# Editing a minibinder against a bacterial CHY-type domain-containing protein

Target, a CHY-type domain-containing protein from bacteria: MVNVYGNTVDNETRCIHYQSYLDIIAIKFKCCGKYYPCYKCHNENESHATRRWSKEEFDERAILCGHCGYELTINEYMMTETCPHCKSHFNNRCKYDYHHYFRM

Starting binder: QISRLEFMKTPEYKRMLKRLTAHYRAMREYRRNGYSEAERRALIRAARRLLRKMGKNKYYALLRRGITEALALLKADGQ

The predicted pose of the binder on its target:
């Protein structure tokens, strides 16, 4: 069972900041090892500086599918629009927020 | 006059958010049950009811965006 921290609003890791049907992922933050639904949830609930995953770390399992609990690697997440396990669609607009989580 | 964060703590906002997340659970069941046309049409009607309840209230902007995107997904399922 993977814990998700922050201001979640349902059982599929939607939060007070992102409430679309497709907003069903959580991200593990390198700086603390905790899953949060988004960078805003992390920054509002932690006092430490955010550290981003570097390219050398993109095979880390750091993306959680909020529907089924499958953990994707960062590489897998960037290559897909759906969860490889449950086939739930992810929000493809999340790529505009990658710079908050990943060093490209 | 109150902030968006303060309004999000009110019972009024929490009731609307609960309606939205209940709609999402029903969409999951509809897809798990095989995309029934009758259920799809019922979900479209429910999404439109939620939009009417939200009206033009600025504090519901994020919820309105969410249900609008859900409505688009339901319409696409029927094409």
């Amino acid at each position: 069972m993977v814990n998700v921290y922050g201001n979640t609003v349902d059982n599929e890791t939607r939060c007070i900041h992102y409430q679309s049907y497709l907003d069903i992922i959580a991200i593990k933050f390198k700086c603390c090892g905790k899953y949060y639904p988004c960078y805003k949830c992390h920054n509002e609930n932690e006092s430490h500086a955010t550290r981003r995953w570097s390219k050398e770390e993109f095979d880390e399992r750091a993306i959680l599918c909020g529907h089924c609990g499958y953990e994707l690697t960062i590489n897998e997440y960037m290559m897909t629009e759906t969860c490889p396990h449950c086939k739930s669609h992810f929000n493809n607009r999340c790529k505009y927020d990658y710079h908050h989580y990943f060093r490209m | 006059q109150i902030s968006r964060l303060e309004f999000m703590k009110t019972p009024e906002y929490k009731r609307m958010l609960k309606r939205l997340t209940a709609h999402y659970r029903a969409m999951r069941e509809y897809r798990r049950n095989g995309y029934s046309e009758a259920e799809r049409r019922a979900l479209i009607r429910a999404a439109r009811r939620l939009l009417r309840k939200m009206g033009k209230n600025k504090y519901y902007a994020l919820l309105r965006r969410g249900i609008t995107e859900a409505l688009a997904l339901l319409k696409a399922d029927g094409q």

All structures and binding effects here are computational predictions, with no experimental measurements behind them.

## Step 1: p.Tyr24Met + p.Gly66Val

How is this variant predicted to fare against the incumbent, the best design so far?

Result: It fares far worse, and the model cannot place it reliably on the target. In the starting binder, Tyr24 of helix 2 lies against the target's Arg14, Gln19, Ser20 and Tyr21, hydrogen-bonding to the backbone of Gln19 and Tyr21. Methionine has neither ring nor hydroxyl, a likely cause. However, valine also adds bulk in helix 4, where Gly66 grazes the target's Gln19 and Ser20, so either edit could be responsible.

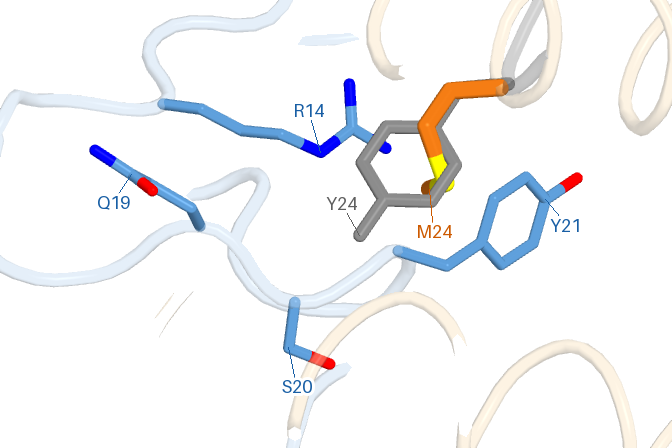
The p.Tyr24Met edit overlaid on the earlier pose, with the old side chain gray, the new one orange, and the target's Arg14, Gln19, Ser20 and Tyr21 blue. Only one of the repeated predictions is pictured each time, with dashes for its possible hydrogen bonds; a bond that most other predictions lack is treated as absent in the text.

## Step 2: p.Leu62Ala

Which way does the predicted affinity move with p.Leu62Ala?

Result: It stays about level, and the incumbent remains. Leu62 in helix 4 only brushes the target's Ile16, His17 and Gln19. Alanine still skims Ile16 and Gln19, while the binder's Leu63 gains a backbone hydrogen bond to Gln19. The larger side chain apparently contributes little.

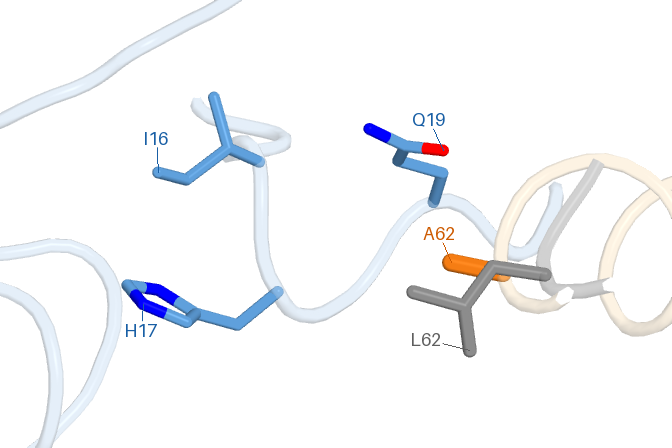
The p.Leu62Ala edit beside the target's Ile16, His17 and Gln19.

## Step 3: p.Leu17Arg + p.Tyr24Arg

Suppose both arginines are introduced. Is binding predicted to drop?

Result: Yes, steeply, with no trustworthy binding mode. In helix 2, the incumbent's Leu17 rests on the target's Val9 and Gln19. Arginine would bring charge to that partly nonpolar contact, while Arg24 would replace the aromatic ring with a positive group near the target's Arg14. Both seem unfavorable, though their effects cannot be separated.

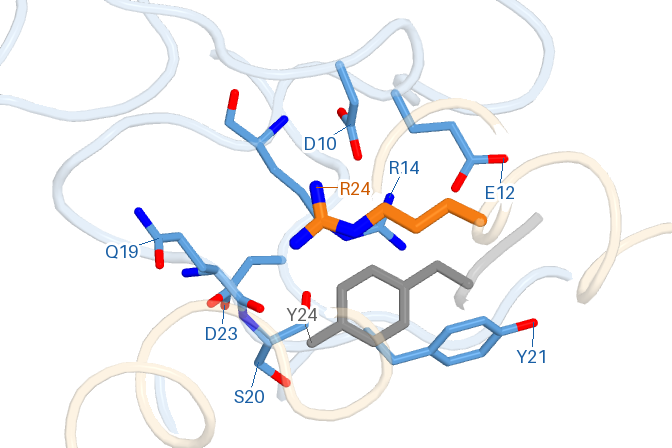
The p.Tyr24Arg edit overlaid on the earlier pose, among the target's Asp10, Glu12, Arg14, Gln19, Ser20, Tyr21 and Asp23.

## Step 4: p.Leu5Lys + p.Leu17Met

How does this pair compare with the incumbent in the prediction?

Result: It fares better and becomes the incumbent. Binder position 5, in helix 1, makes no lasting target contact with either residue. Met17 keeps leucine's partners, the target's Val9 and Gln19. Flexible methionine may fit them better, or lysine may suit a position outside the interface, but neither edit is tested alone.

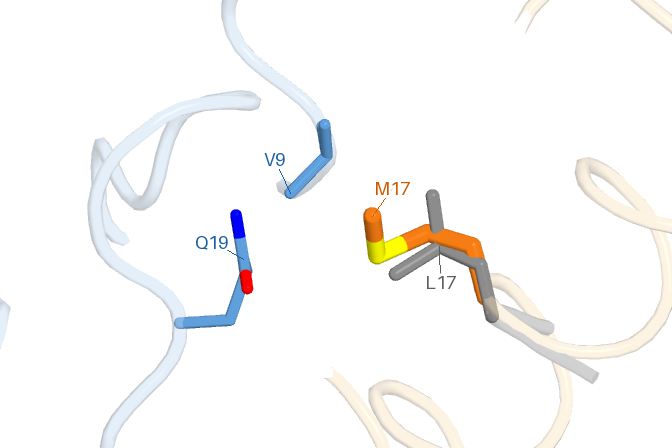
The p.Leu17Met edit beside the target's Val9 and Gln19.

## Step 5: p.Leu73Ile

In which direction does p.Leu73Ile shift the computed affinity?

Result: It hardly shifts, so leucine stays. In this incumbent, Leu73 of helix 4 leans on the target's Tyr21. Isoleucine keeps that contact and also reaches Leu22. These two equally sized aliphatic side chains seem to serve the hydrophobic patch about equally well.

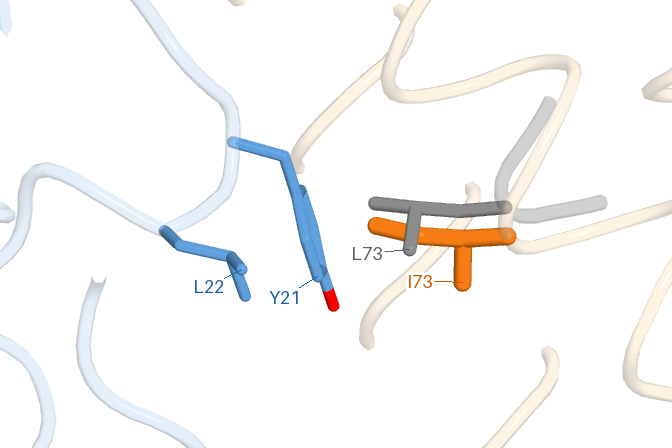
The p.Leu73Ile edit beside the target's Tyr21 and Leu22.

## Step 6: p.Met27Leu

Assume leucine replaces Met27. Is binding expected to weaken?

Result: Yes, it is expected to weaken, and the edit is dropped. Both residues reach from helix 2 to the target's Tyr21, but the surroundings change. The binder's Leu62 settles against the target's Gln19 while Tyr24 loses its packing there, and the binder's Arg28 and Glu69 lose hydrogen bonds to the target's Ser88 and Ser20, respectively. Shorter, branched leucine may seat the binder differently.

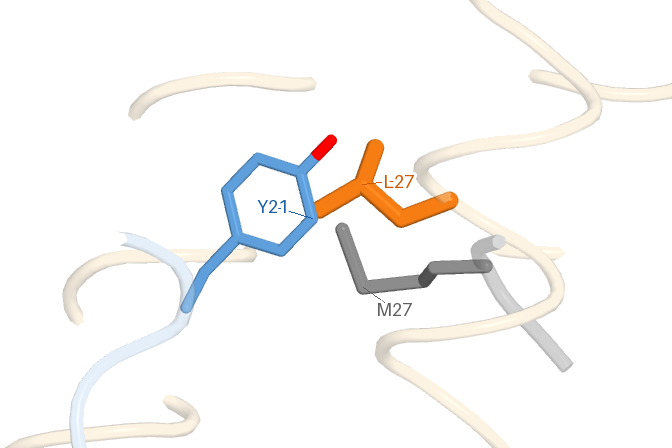
The p.Met27Leu edit beside the target's Tyr21.

## Step 7: p.Met8Gln

How does the p.Met8Gln variant fare in the model?

Result: It fares about as well as the incumbent, which is retained. Met8 in helix 1 touches the target's Ile16, whereas the more polar glutamine finds no stable partner. This hydrophobic contact appears dispensable.

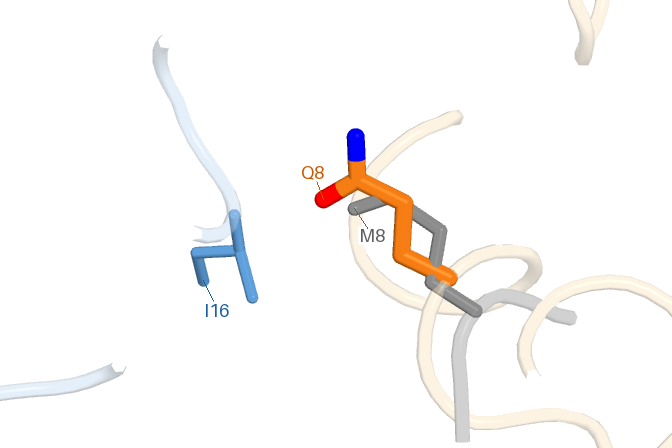
The p.Met8Gln edit beside the target's Ile16.

## Step 8: p.Arg19Glu + p.Leu63Met

Where does the predicted affinity go with these two edits?

Result: It goes up, and both are carried forward. Binder position 19, in helix 2, stays clear of the target despite its charge reversal. In helix 4, Leu63's packing against the target's Gln19 gives way to a backbone hydrogen bond from Met63, and the binder's Leu62 now rests on the target's His17. Helix 4 may sit more favorably, but neither edit can claim the gain alone.

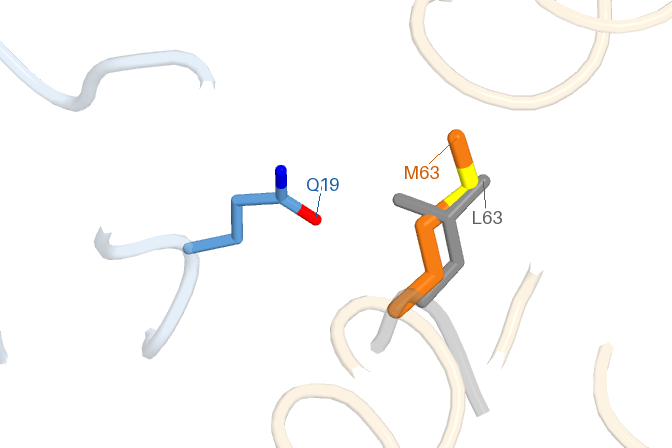
The p.Leu63Met edit beside the target's Gln19.

## Step 9: p.Ile2Met

If Ile2 becomes methionine, is binding predicted to fall?

Result: No, it is predicted to stay level, and the incumbent stands. This binder position lies in the N-terminal loop, and neither hydrophobic side chain engages the target consistently.

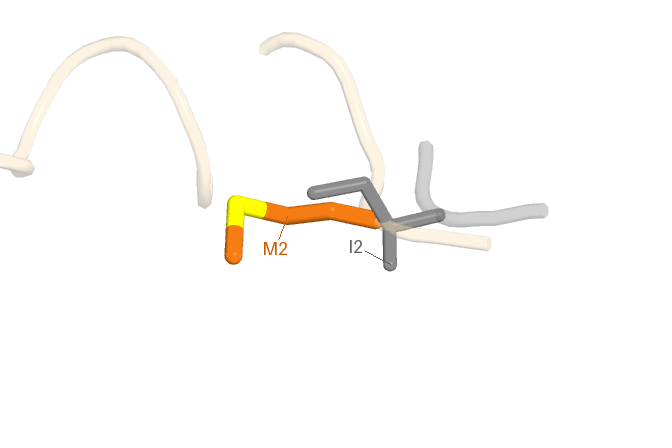
The p.Ile2Met edit, with no target residue close enough to draw.

## Step 10: p.Met17Val + p.Met27Val

How is the double valine variant expected to compare with the incumbent?

Result: It fares far worse and is set aside. Val17 keeps the target's Val9 but loses Gln19, while Val27 still meets the target's Tyr21. Helix 4 also loosens: Met63 and Glu69 lose hydrogen bonds to the target's Gln19 and Ser20, and Leu73 leaves the target's Leu22. Valine's short reach and poor helix propensity could matter at either position.

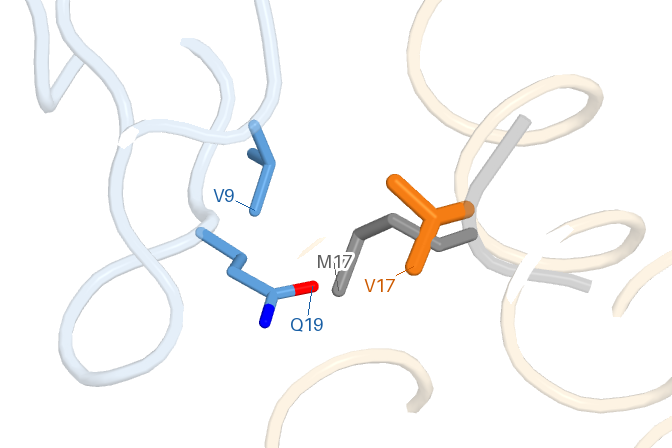
The p.Met17Val edit beside the target's Val9 and Gln19.

## Step 11: p.Arg25Asn

Which way does p.Arg25Asn move the modelled affinity?

Result: It falls sharply, so arginine stays. Arg25 in helix 2 has no persistent target partner, and asparagine merely grazes the target's Glu12. The binder gains a salt bridge from Lys5 to the target's Glu44 and a hydrogen bond from Thr21 to its Asp10. However, the binder's Arg28, Met63 and Leu73 lose their links to the target's Ser88, Gln19 and Tyr21, respectively. Asparagine may unsettle the helix, or the lost charge may matter near the acidic Glu12.

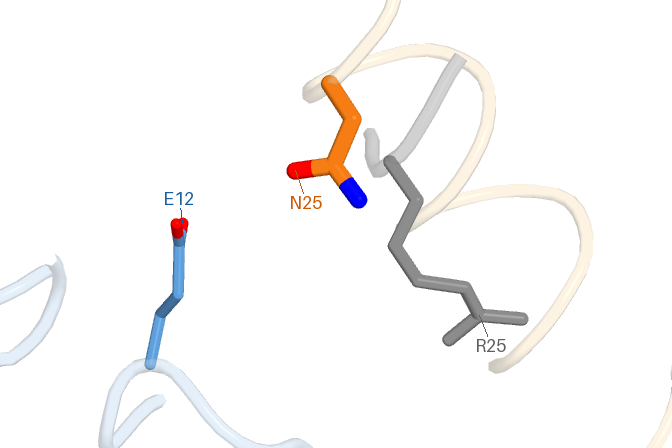
The p.Arg25Asn edit beside the target's Glu12.

## Step 12: p.Arg31His + p.Leu73Tyr

Suppose both edits are made. Is binding predicted to decline?

Result: Yes, and neither is kept. In helix 2, Arg31 only skims the target's Tyr21, whereas His31 rests against it and forms a hydrogen bond. Meanwhile, Tyr73 gives up leucine's contacts with the target's Tyr21 and Leu22. A bulky ring may not fit where leucine and isoleucine do, although histidine's own effect remains unknown.

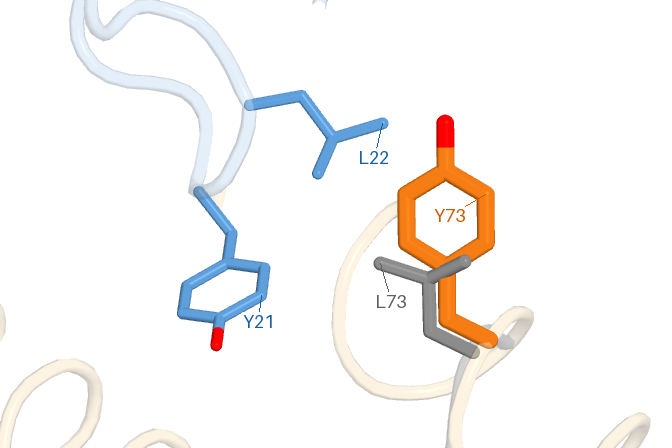
The p.Leu73Tyr edit beside the target's Tyr21 and Leu22.

## Step 13: p.Met8Tyr + p.Tyr24Asn

How does this variant fare against the incumbent in the prediction?

Result: It fares far worse, with no dependable placement on the target. Asparagine is probably too small to cover the target's Arg14 and Gln19 through Tyr21 as the binder's Tyr24 does. Since position 8 tolerates losing its contact with the target's Ile16, the edit at 24 is the stronger suspect, though a bulky Tyr8 could also interfere.

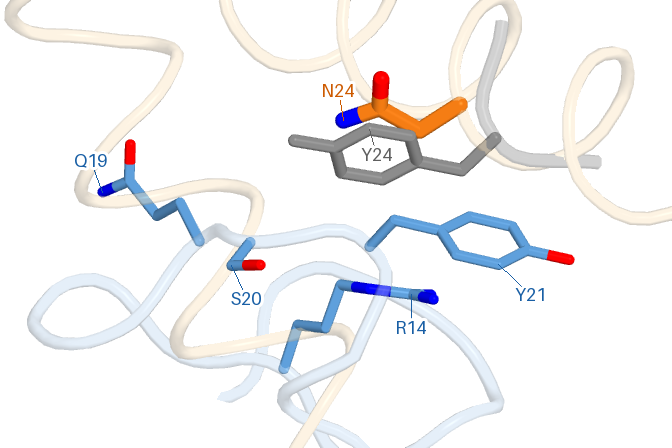
The p.Tyr24Asn edit overlaid on the earlier pose, near the target's Arg14, Gln19, Ser20 and Tyr21.

## Step 14: p.Leu71Ile

In which direction does the predicted affinity move with p.Leu71Ile?

Result: It moves upward, making this variant the incumbent. Neither residue at this helix 4 position holds a contact with the target, so the contacts do not explain the gain. A change in the binder's internal packing is one possibility.

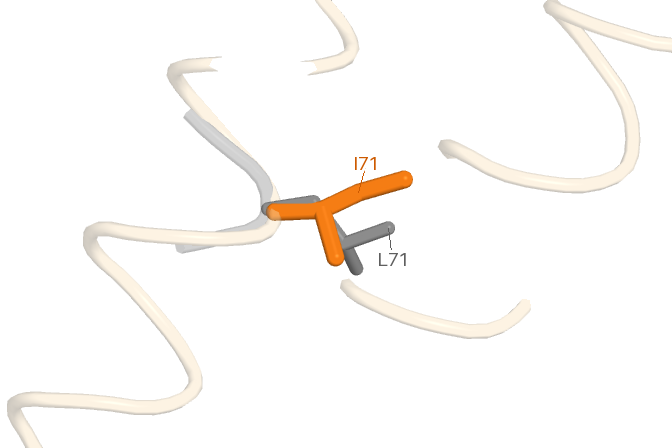
The p.Leu71Ile edit, with no target residue close enough to draw.

## Step 15: p.Thr21Arg + p.Arg32Gln

With these helix 2 edits in place, is binding expected to drop?

Result: Yes, heavily, and both are discarded. The binder's Arg21 keeps threonine's contact with the target's Asp10 and adds a hydrogen bond to the Val9 backbone. Gln32 brushes the target's His67, where Arg32 has no regular partner. The binder's Tyr24 regains its hydrogen bond to the target's Tyr21 backbone, but Met63 loses its bond to Gln19. That loss may signal a shifted fit, which either edit could cause.

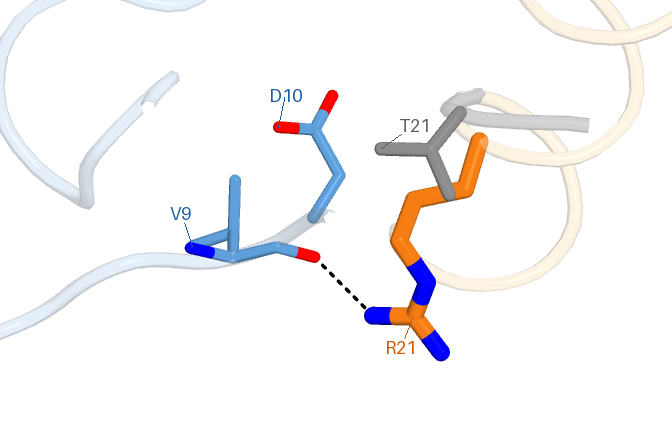
The p.Thr21Arg edit beside the target's Val9 and Asp10.

## Step 16: p.Met27Gly

How is the p.Met27Gly variant predicted to fare?

Result: It fares far worse than the incumbent, and its position on the target becomes uncertain. Glycine removes the side chain that meets the target's Tyr21 and probably weakens helix 2. Together with the leucine and valine variants, this suggests that the site suits a long, unbranched hydrophobic residue.

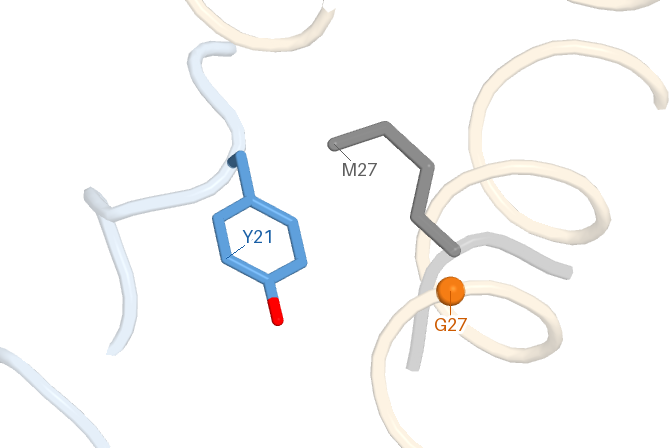
The p.Met27Gly edit beside the target's Tyr21.

## Step 17: p.Leu62Ala

Where does the computed affinity go when p.Leu62Ala is made in the present incumbent?

Result: It stays about level, and leucine is retained. Leu62's glancing contacts with the target's Ile16, His17 and Gln19 give way to alanine nestling against Gln19, and the binder's Tyr13 picks up the target's Val9. As in step 2, bulk here appears unnecessary.

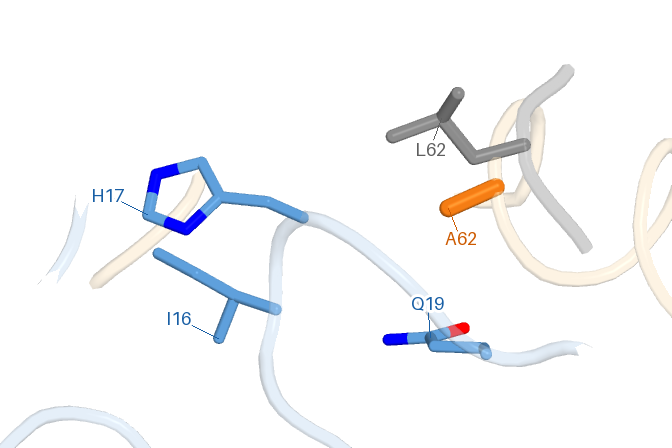
The p.Leu62Ala edit beside the target's Ile16, His17 and Gln19.

## Step 18: p.His23Phe

Assume phenylalanine replaces His23. Is binding predicted to weaken?

Result: Yes, greatly, so histidine stays. Neither residue at this helix 2 position maintains contact with the target. The binder's Tyr24 gains a hydrogen bond to the target's Tyr21 backbone, while Met63 loses its bond to Gln19. The contacts hardly explain so large a loss; the larger, nonpolar ring may disturb how the binder's helices sit together.

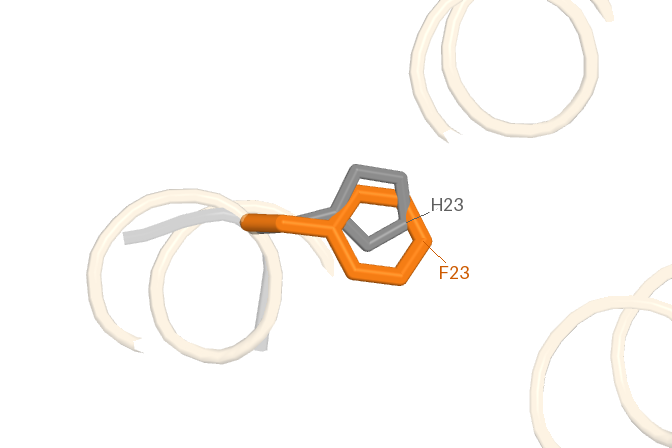
The p.His23Phe edit, with no target residue close enough to draw.

## The best design

The best design is the step 14 incumbent, carrying p.Leu5Lys + p.Leu17Met + p.Arg19Glu + p.Leu63Met + p.Leu71Ile. It is predicted to bind far better than the starting design, with a confidently modelled interface.

Final binder: QISRKEFMKTPEYKRMMKELTAHYRAMREYRRNGYSEAERRALIRAARRLLRKMGKNKYYALMRRGITEAIALLKADGQ

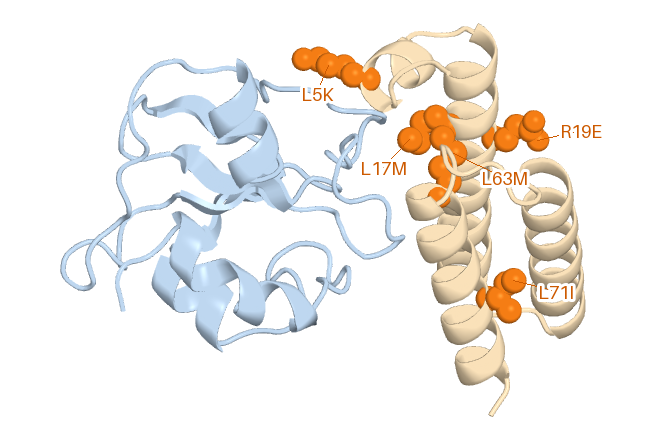
The final complex, with the target pale blue, the binder pale orange, and side chains that differ from the start as orange spheres.

## What this target wants from a binder

The predictions favor a binder whose helices 2 and 4 cover the target's loops, especially Gln19 through Tyr21. Tyrosine at binder position 24 appears central, offering a broad ring and hydrogen bonding. Every variant replacing it does far worse, though each carries a second edit. Position 27 favors methionine against the target's Tyr21, and position 73 accepts leucine or isoleucine beside it. Position 17 suits methionine or leucine against the target's Val9 and Gln19, with the binder's Thr21 on the target's Asp10.

Polar contacts complete the modelled interface. The binder's Arg28 forms a salt bridge with the target's Glu12 and hydrogen-bonds to His67 and Ser88, despite the nearby positive Arg14. The binder's Glu69 pairs with the target's Ser20 and Arg93. Neither binder residue is edited, so their importance is inferred. Met63's backbone hydrogen bond to the target's Gln19 disappears in several poor variants and seems worth preserving.

The predictions argue against branched residues or glycine at binder position 27 and, less cleanly, tyrosine at 73. Positions 2, 8 and 62 tolerate some change, but lacking a target contact does not make a position free: the models favor keeping His23 and Arg25, and prefer isoleucine to leucine at 71.